# Mutating a minibinder against an Ophiocordyceps thioesterase domain-containing protein

The target was a thioesterase domain-containing protein from Ophiocordyceps, or possibly one domain of it. Its binding site spanned a helical surface and nearby loops, mixing hydrophobic side chains with charged ones, chiefly arginines.

Target sequence: MATASSAVRFIGPLTVKPPLTGVIQIHLHVNPGSSNIMRGIVKRVTADRIVLNLAAHARDGAANDAAIAYLALVSRIQRPRFRLRCGHRCRDKTFEVAGIRLEEGPKLAQHILDRFMRASKKKKKKS

Starting minibinder, 86 residues: NKLKKKKGDEYDDEYIDEFFKELEKILRKKLKKLPKKEIAKLVKRVKDKVVNEGYSLERALEMVYNKLAEMGKGDEVYDALLKMLQ

Computed backbone of the complex, before any changes:
């Protein structure tokens, strides 16, 4: 059973004409330049954020770029779909994916959240 | 070729080398039909972007995944690549 968390949310519909669409927001707390990247980049999922340890430093947008790369891998959503909505220079960041169909939005958000929750629970065992 | 040290000494040449050695090993195991030379070329190209152009390791893995997915090999490597970040 998935733990309740608002770290990944579907918000919609935001359009009036079919197909009705909305957005998925992904709320992160990023720790750039972390020495703790051995095999657990997803440190944990809190009630409202996914805590990531990233190898990239918070310099020249490197942390934002690395966060997008990781989000794209986990979600299987292509990099151009992501926008940084807020937190450009902060560790607390919100990324957004638009154009998500209303009938799929809540399930997709839950799938993404579940992937992060599973990643946060995995240790270096039973590979 | 000193870009790795500009990010702090936590991600030096030795760490980068081990990361990409592990990546190449994983790809050789998962992509048995792909020639070893093609795997080595892909890995070297992406490693060069990290070393010479300042790309992050996360972006390097994204690039590898996207390239392999274009070849229809994405599902074969996805879990293993994700584990390298987890």
């Amino acid at each position: 059973m998935a733990t309740a968390s608002s770290a990944v949310r579907f918000i919609g519909p935001l359009t009036v004409k079919p197909p009705l669409t909305g957005v998925i927001q992904i709320h992160l707390h990023v720790n750039p330049g972390s020495s703790n990247i051995m095999r657990g980049i997803v440190k944990r999922v809190t009630a409202d954020r996914i805590v990531l340890n990233l190898a990239a430093h918070a310099r020249d947008g490197a942390a934002n770029d690395a966060a997008i790369a990781y989000l794209a891998l986990v979600s299987r959503i292509q990099r151009p779909r992501f926008r940084l909505r807020c937190g450009h220079r902060c560790r607390d960041k919100t990324f957004e994916v638009a154009g998500i169909r209303l009938e799929e939005g809540p399930k997709l958000a839950q799938h993404i959240l579940d992937r992060f929750m599973r990643a946060s629970k995995k240790k270096k065992k039973k590979s | 070729n000193k870009l790795k040290k500009k990010k702090g000494d936590e991600y030096d040449d030795e760490y980068i080398d081990e990361f990409f050695k592990e990546l190449e090993k994983i790809l050789r195991k998962k992509l048995k039909k792909l020639p070893k030379k093609e795997i080595a070329k892909l890995v070297k190209r992406v490693k060069d972007k990290v070393v010479n152009e300042g790309y992050s390791l996360e972006r390097a893995l994204e690039m590898v995944y996207n390239k392999l997915a274009e070849m229809g090999k994405g599902d074969e490597v996805y879990d293993a690549l994700l584990k390298m970040l987890q």

Every structure here, like every gain, loss or neutral result, was a computational estimate and not a measurement. Each step mutated the parent sequence, meaning the best binder up to that point.

Step 1. The mutations were R to K at position 59 and E to A at position 62, both in binder helix 4. R59 had formed a salt bridge with target D65, while E62 had lain against target A69 and paired with target R79. The double mutant was predicted to bind less tightly than the parent sequence. It could not be placed reliably on the target. Losing the acid beside R79 may have hurt, but the two effects were not separated.

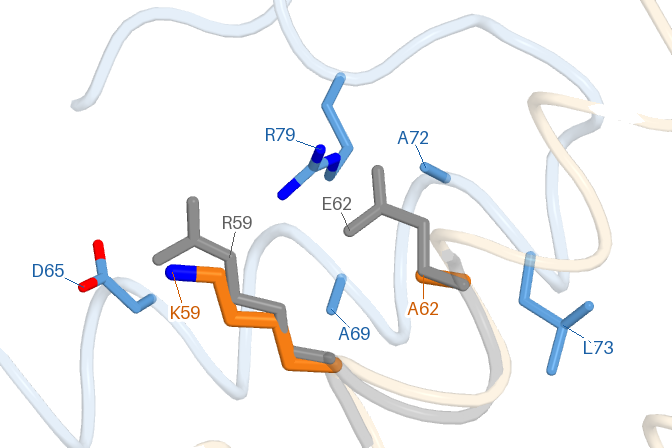
R to K at position 59 and E to A at position 62, with old side chains gray, new ones orange, and target residues including D65, A69 and R79 blue. The close-ups each come from a single predicted structure, whose polar contacts are dashed; the text counts only contacts that most of the models share.

Step 2. E to W at position 62 alone replaced the partner of target R79 with a large aromatic residue. With this mutation, affinity was expected to decrease. No dependable binding geometry emerged, although the result suggested that added bulk could not substitute for the salt bridge.

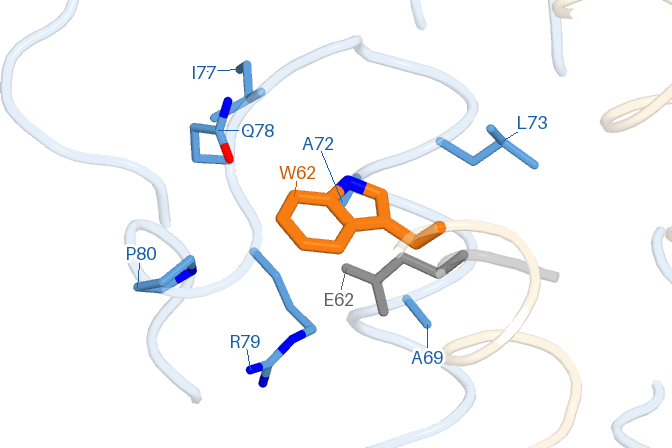
E to W at position 62, with target A69, A72, L73 and R79.

Step 3. E to F at position 24 came with E to V at position 62. E24, in helix 2, had made no lasting target contact, whereas E62 had engaged target A69 and R79. Predicted affinity stood below that of the parent sequence. The binder's placement was uncertain. Valine's inability to pair with arginine offered one explanation, though F24 may also have contributed.

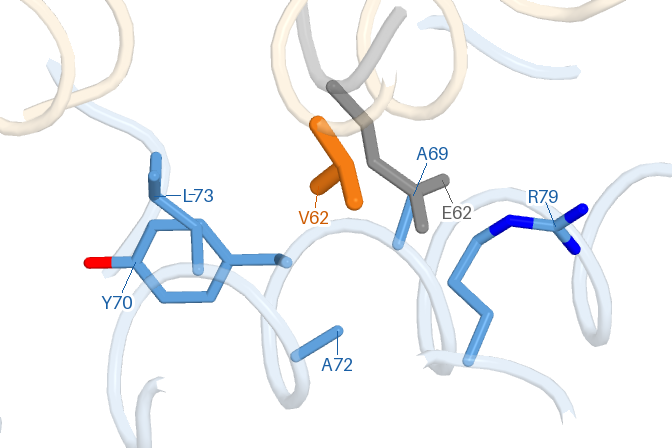
E to V at position 62, alongside target A69, L73 and R79.

Step 4. Helix 5 received Y to F at position 78 and L to Q at position 82. Y78 had hydrogen-bonded to the backbone of target L73 and V74, and L82 had rested against the same residues. As modelled, the pair was a loss for binding. The new contacts could not be established. Removing the tyrosine hydroxyl, putting a polar amide on a hydrophobic patch, or both could have been responsible.

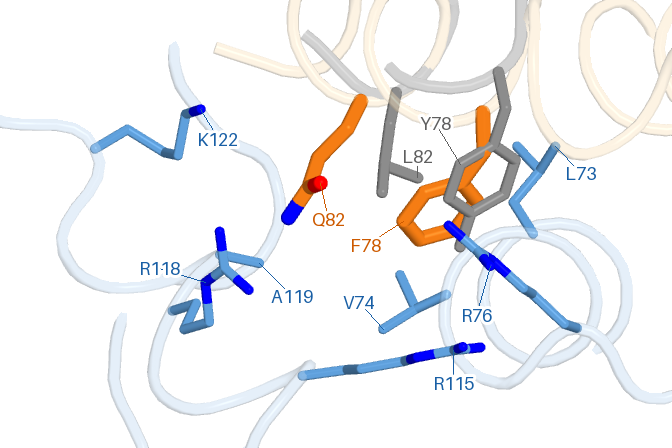
Y to F at position 78 and L to Q at position 82, with target L73, V74 and R76.

Step 5. G to D at position 74 accompanied L to E at position 85, both in helix 5. G74 had lacked a steady partner, while L85 had leaned on target Y70 and shared a backbone hydrogen bond with target I41. In predicted binding, this set underperformed the parent sequence. The complex was poorly defined, but pressing a carboxylate against a largely nonpolar surface would plausibly have been costly.

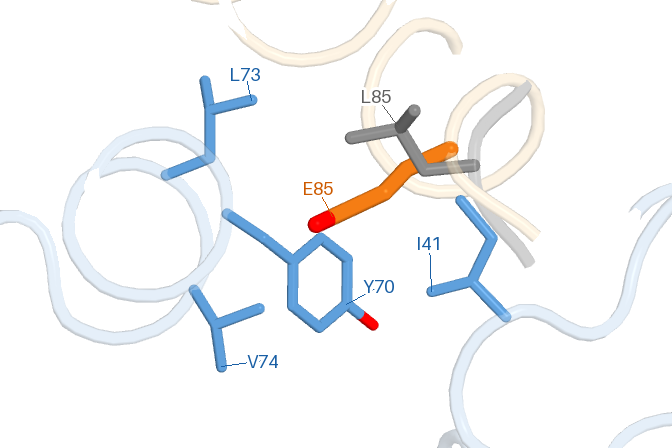
L to E at position 85, overlaid on the earlier design's pose, with target I41, Y70, L73 and V74.

Step 6. The mutations were Y to D at position 65, in helix 4, and L to I at position 82. Both old residues had touched target L73, and L82 had also reached target V74. The mutant was expected to hold the target less firmly than the parent sequence. No trustworthy arrangement was found. Either the missing ring or isoleucine's different branching might have spoiled the packing around L73.

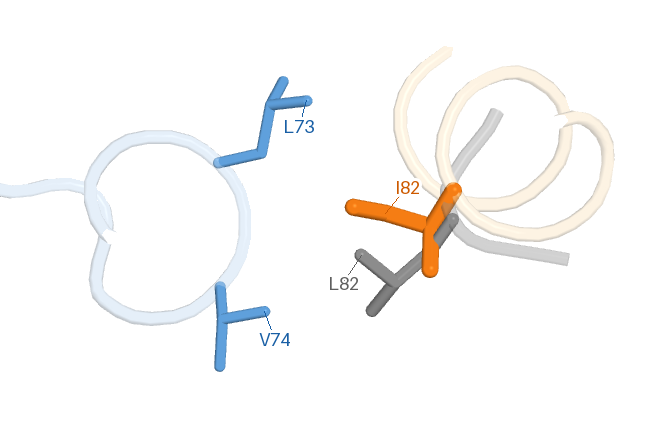
L to I at position 82, with target L73 and V74.

Step 7. Y to W at position 15, in helix 2, was combined with R to K at position 59. Y15 had contacted target I37, and R59 had paired with target D65. With these changes, affinity was predicted to fall. Both were chemically conservative, and without a reliable model of the complex the cause remained open.

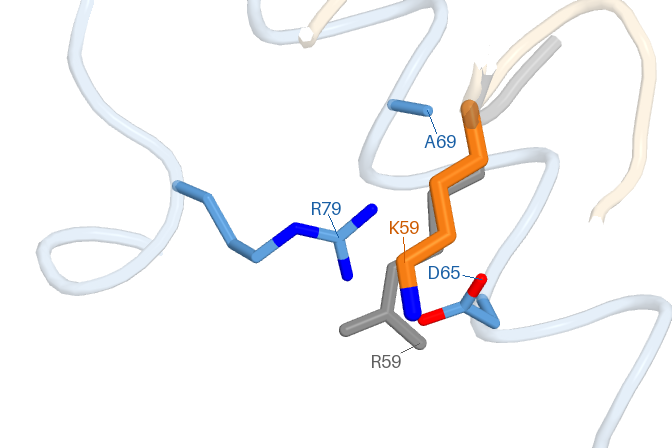
R to K at position 59, with target D65, A69 and R79.

Step 8. K to H at position 83 altered a helix 5 residue that had no consistent target contact. Computed affinity stood about level with that of the parent sequence, which remained the starting design. H83 formed a hydrogen bond to target K122, perhaps too exposed to competing water to add much.

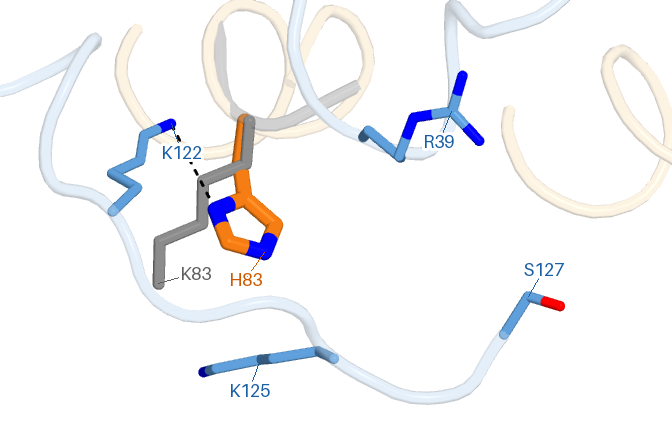
K to H at position 83, with target R39, K122 and K125.

Step 9. D to N at position 9 came with E to P at position 58. D9, in a loop, had no regular partner. E58, in helix 4, had lain against target I41, L54 and A66 and hydrogen-bonded to the backbone of target A55. By the prediction, this was a large gain for binding, and the mutant became the parent sequence. N9 still made no steady contact, and P58 only grazed target I41, A66, A69 and Y70. The binder shifted, bringing its E62, Y65 and Y78 against target A72, R76 and V74 respectively, while Y78 left target L73. A compact, uncharged proline, often tolerated near the start of a helix, may have let the binder settle better on this hydrophobic surface, although neither mutation was tested alone.

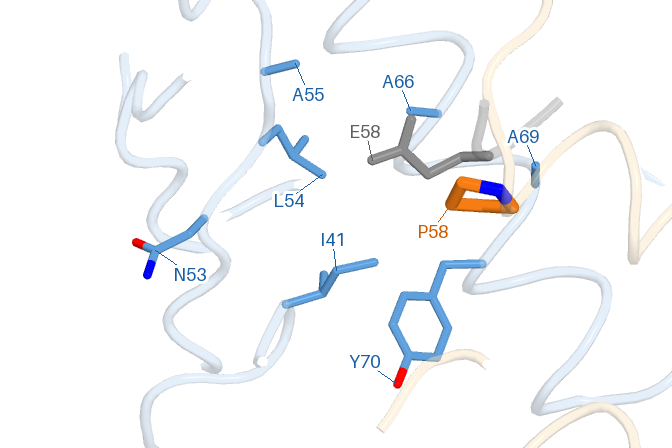
E to P at position 58, with target I41, A55, A66, A69 and Y70.

Step 10. R to K at position 59 was paired with L to M at position 85. In the new parent sequence, R59 lay against target A69 and R79, and L85 against target I41 and Y70. Set against that parent, the mutant fell far short in predicted binding. Its position on the target was unresolved. Since charge and hydrophobicity were broadly preserved, side-chain shape probably mattered at one or both sites.

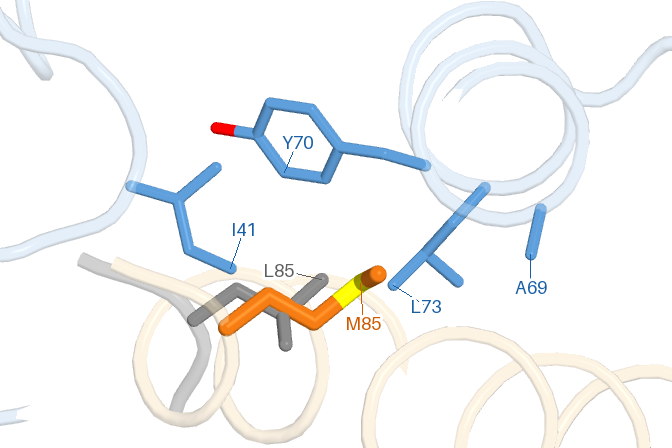
L to M at position 85, with target I41, A69, Y70 and L73.

Step 11. The mutations were Y to M at position 78 and L to F at position 82. Y78 had hydrogen-bonded to target H111 and the backbone of target V74, while L82 had covered target L73 and V74. The mutant was predicted to bind far more weakly than the parent sequence. M78 met target L73 and R76, and F82 reached target Y70, V74 and A119. Binder R59 regained its salt bridge to target D65, but the hydrogen bonds from position 78 vanished, as did one from binder Y65 to target R76. The new contacts apparently could not offset those losses or the extra bulk at 82.

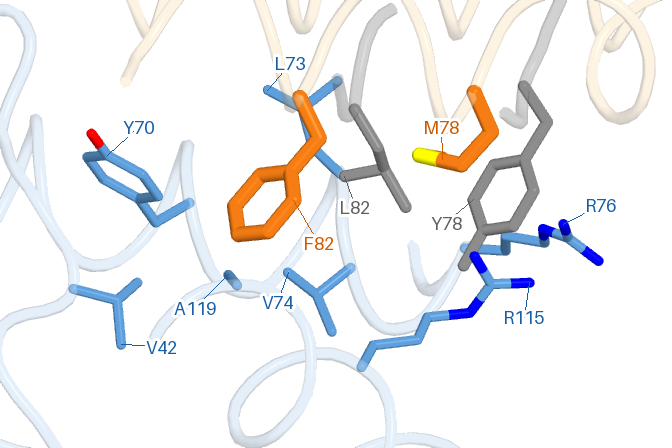
Y to M at position 78 and L to F at position 82, with target Y70, L73, V74, R76 and A119.

Step 12. F to L at position 19, in helix 2, accompanied K to N at position 83. F19 had made no stable target contact, and K83 had only brushed target K122. With both mutations, affinity was expected to increase, and they were carried forward. L19 contacted target M38, and N83 hydrogen-bonded to target R115. The binder also moved, letting its Q86 touch and hydrogen-bond to target Y70. Either mutation could have supplied the benefit.

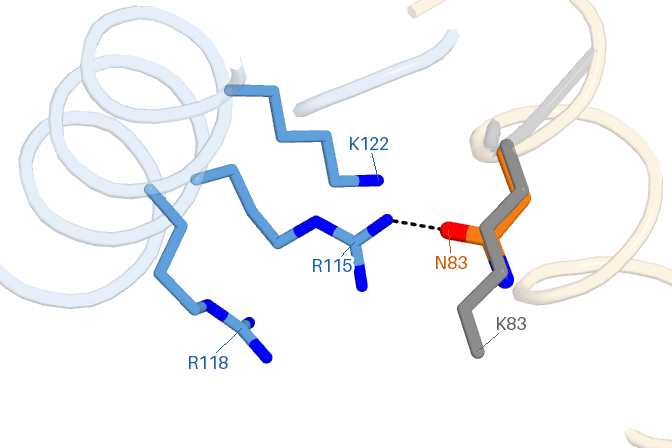
K to N at position 83, with target R115, R118 and K122.

Step 13. Q to N at position 86 shortened the binder's last side chain, which had touched target Y70 and A119 and hydrogen-bonded to the former. Modelled affinity stood above that of the parent sequence, and the mutation was kept. N86 retained only the A119 contact, and the new contacts of binder L19 and N83 disappeared. Elsewhere, binder Y15 gained a hydrogen bond to the backbone of target I37, binder E22 a salt bridge to target R39, and the backbone of binder G54 a hydrogen bond to target N36. The benefit therefore seemed indirect, arising from a better fit along this target loop.

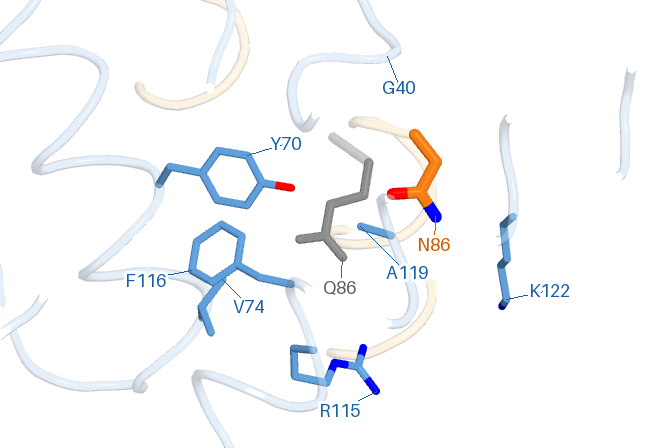
Q to N at position 86, with target G40, Y70 and A119.

Step 14. Y to W at position 15 enlarged the ring that had rested on target I37 and hydrogen-bonded to its backbone. Judging by the computation, this was a large loss for binding. W15 lay against target M38 instead, and the backbone hydrogen bonds from binder G54, Y55 and L57 to target N36 were lost. Bulkier and lacking the hydroxyl, tryptophan probably disturbed the seating of the loop.

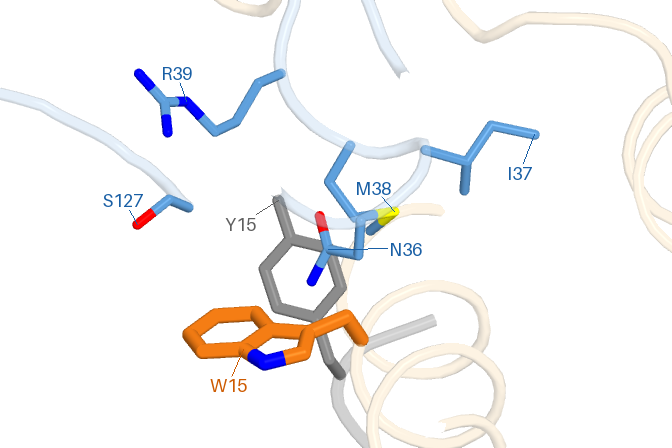
Y to W at position 15, with target N36, I37, M38 and R39.

Step 15. E to F at position 22 replaced the helix 2 acid that had paired with target R39. In computed binding, the substitution underperformed the parent sequence by a wide margin. F22 found no lasting partner. Binder Y15 picked up target M38 but lost its hydrogen bond to target I37, while binder I16 and G54 lost contacts with the same loop. The salt bridge had likely helped hold that loop in place.

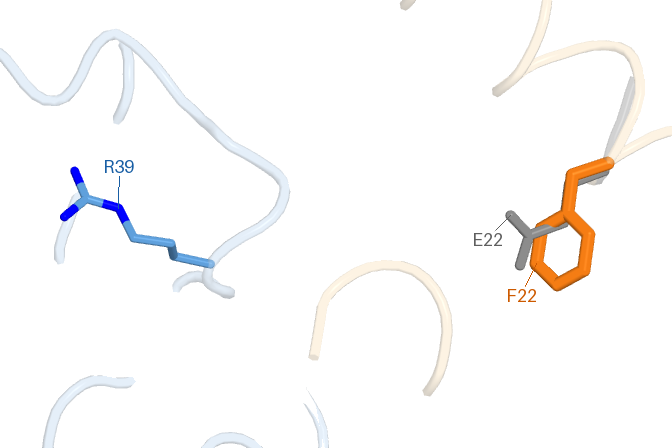
E to F at position 22, with target R39.

Step 16. E to Y at position 62 changed the residue that had lain across target A69 and A72 and formed a salt bridge with target R79. The mutant was expected to bind much less tightly than the parent sequence. Y62 touched target A72, L73 and R79 and hydrogen-bonded to the R79 backbone, but binder Y15 and G54 lost their links to target I37 and N36. A neutral hydrogen bond seemed a poor replacement for the charge pair.

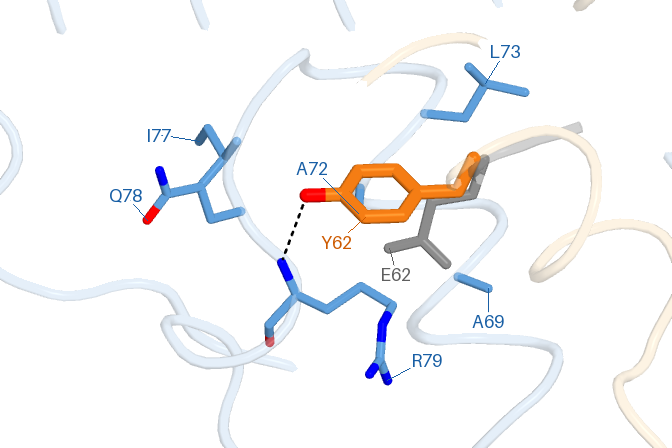
E to Y at position 62, with target A69, A72, L73 and R79.

Step 17. E to A at position 62 came with N to Q at position 86. E62 had engaged target A69, A72 and R79, and N86 had touched target A119. With this pair, affinity was predicted to drop sharply. A62 scarcely reached target A69 and L73, Q86 stayed on A119, and binder Y15 and I16 lost hold of target I37. Both mutations probably contributed, since one removed the salt bridge and the other reversed step 13.

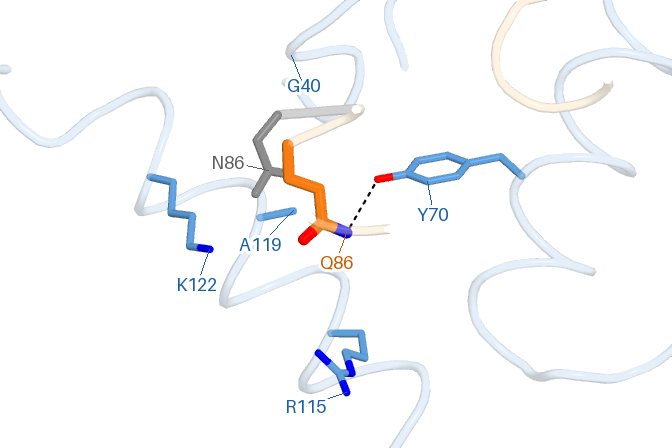
N to Q at position 86, with target G40, Y70 and A119.

The best design overall came from step 13, and its predicted binding was far better than that of the starting design, with a confidently modelled interface. It carried D to N at position 9, F to L at position 19, E to P at position 58, K to N at position 83 and Q to N at position 86.

Final sequence: NKLKKKKGNEYDDEYIDELFKELEKILRKKLKKLPKKEIAKLVKRVKDKVVNEGYSLPRALEMVYNKLAEMGKGDEVYDALLNMLN

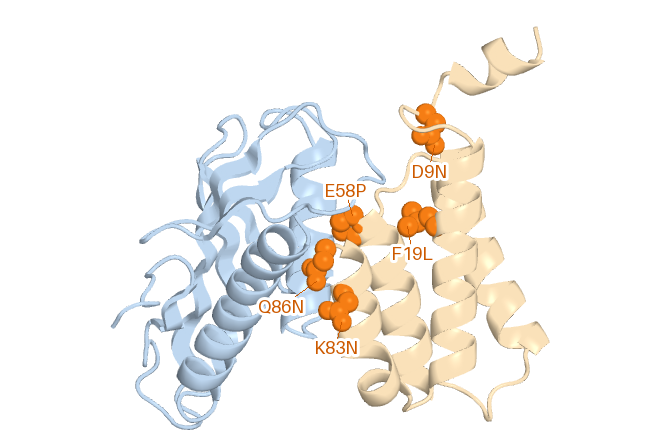
The whole final complex, with the target pale blue, the binder pale orange and the side chains that differ from the start as orange spheres.

Against this target, the predictions favored nonpolar side chains of modest size on the patch formed by target I41, A69, Y70, L73 and V74: proline at binder position 58 and leucines at 82 and 85. Beside them, binder tyrosines at 65 and 78 combined packing with hydrogen bonds to target R76, V74 and H111. These preferences, like that for arginine over lysine at 59, rested on paired mutations and so were less certain individually.

Around the patch, the favored design met target arginines with acids. Single mutations supported binder E62 opposite R79 and binder E22 opposite R39, while binder D75 and D79 paired with target R76 and R115 but were never varied. The predictions also favored tyrosine at binder position 15 and the shorter asparagine at 86, both associated with a grip on the target loop from N36 to R39. They argued against uncharged replacements at 22 or 62, tryptophan at 15 and, more tentatively, losing the hydroxyl at 78 or putting polar side chains at 82 or 85.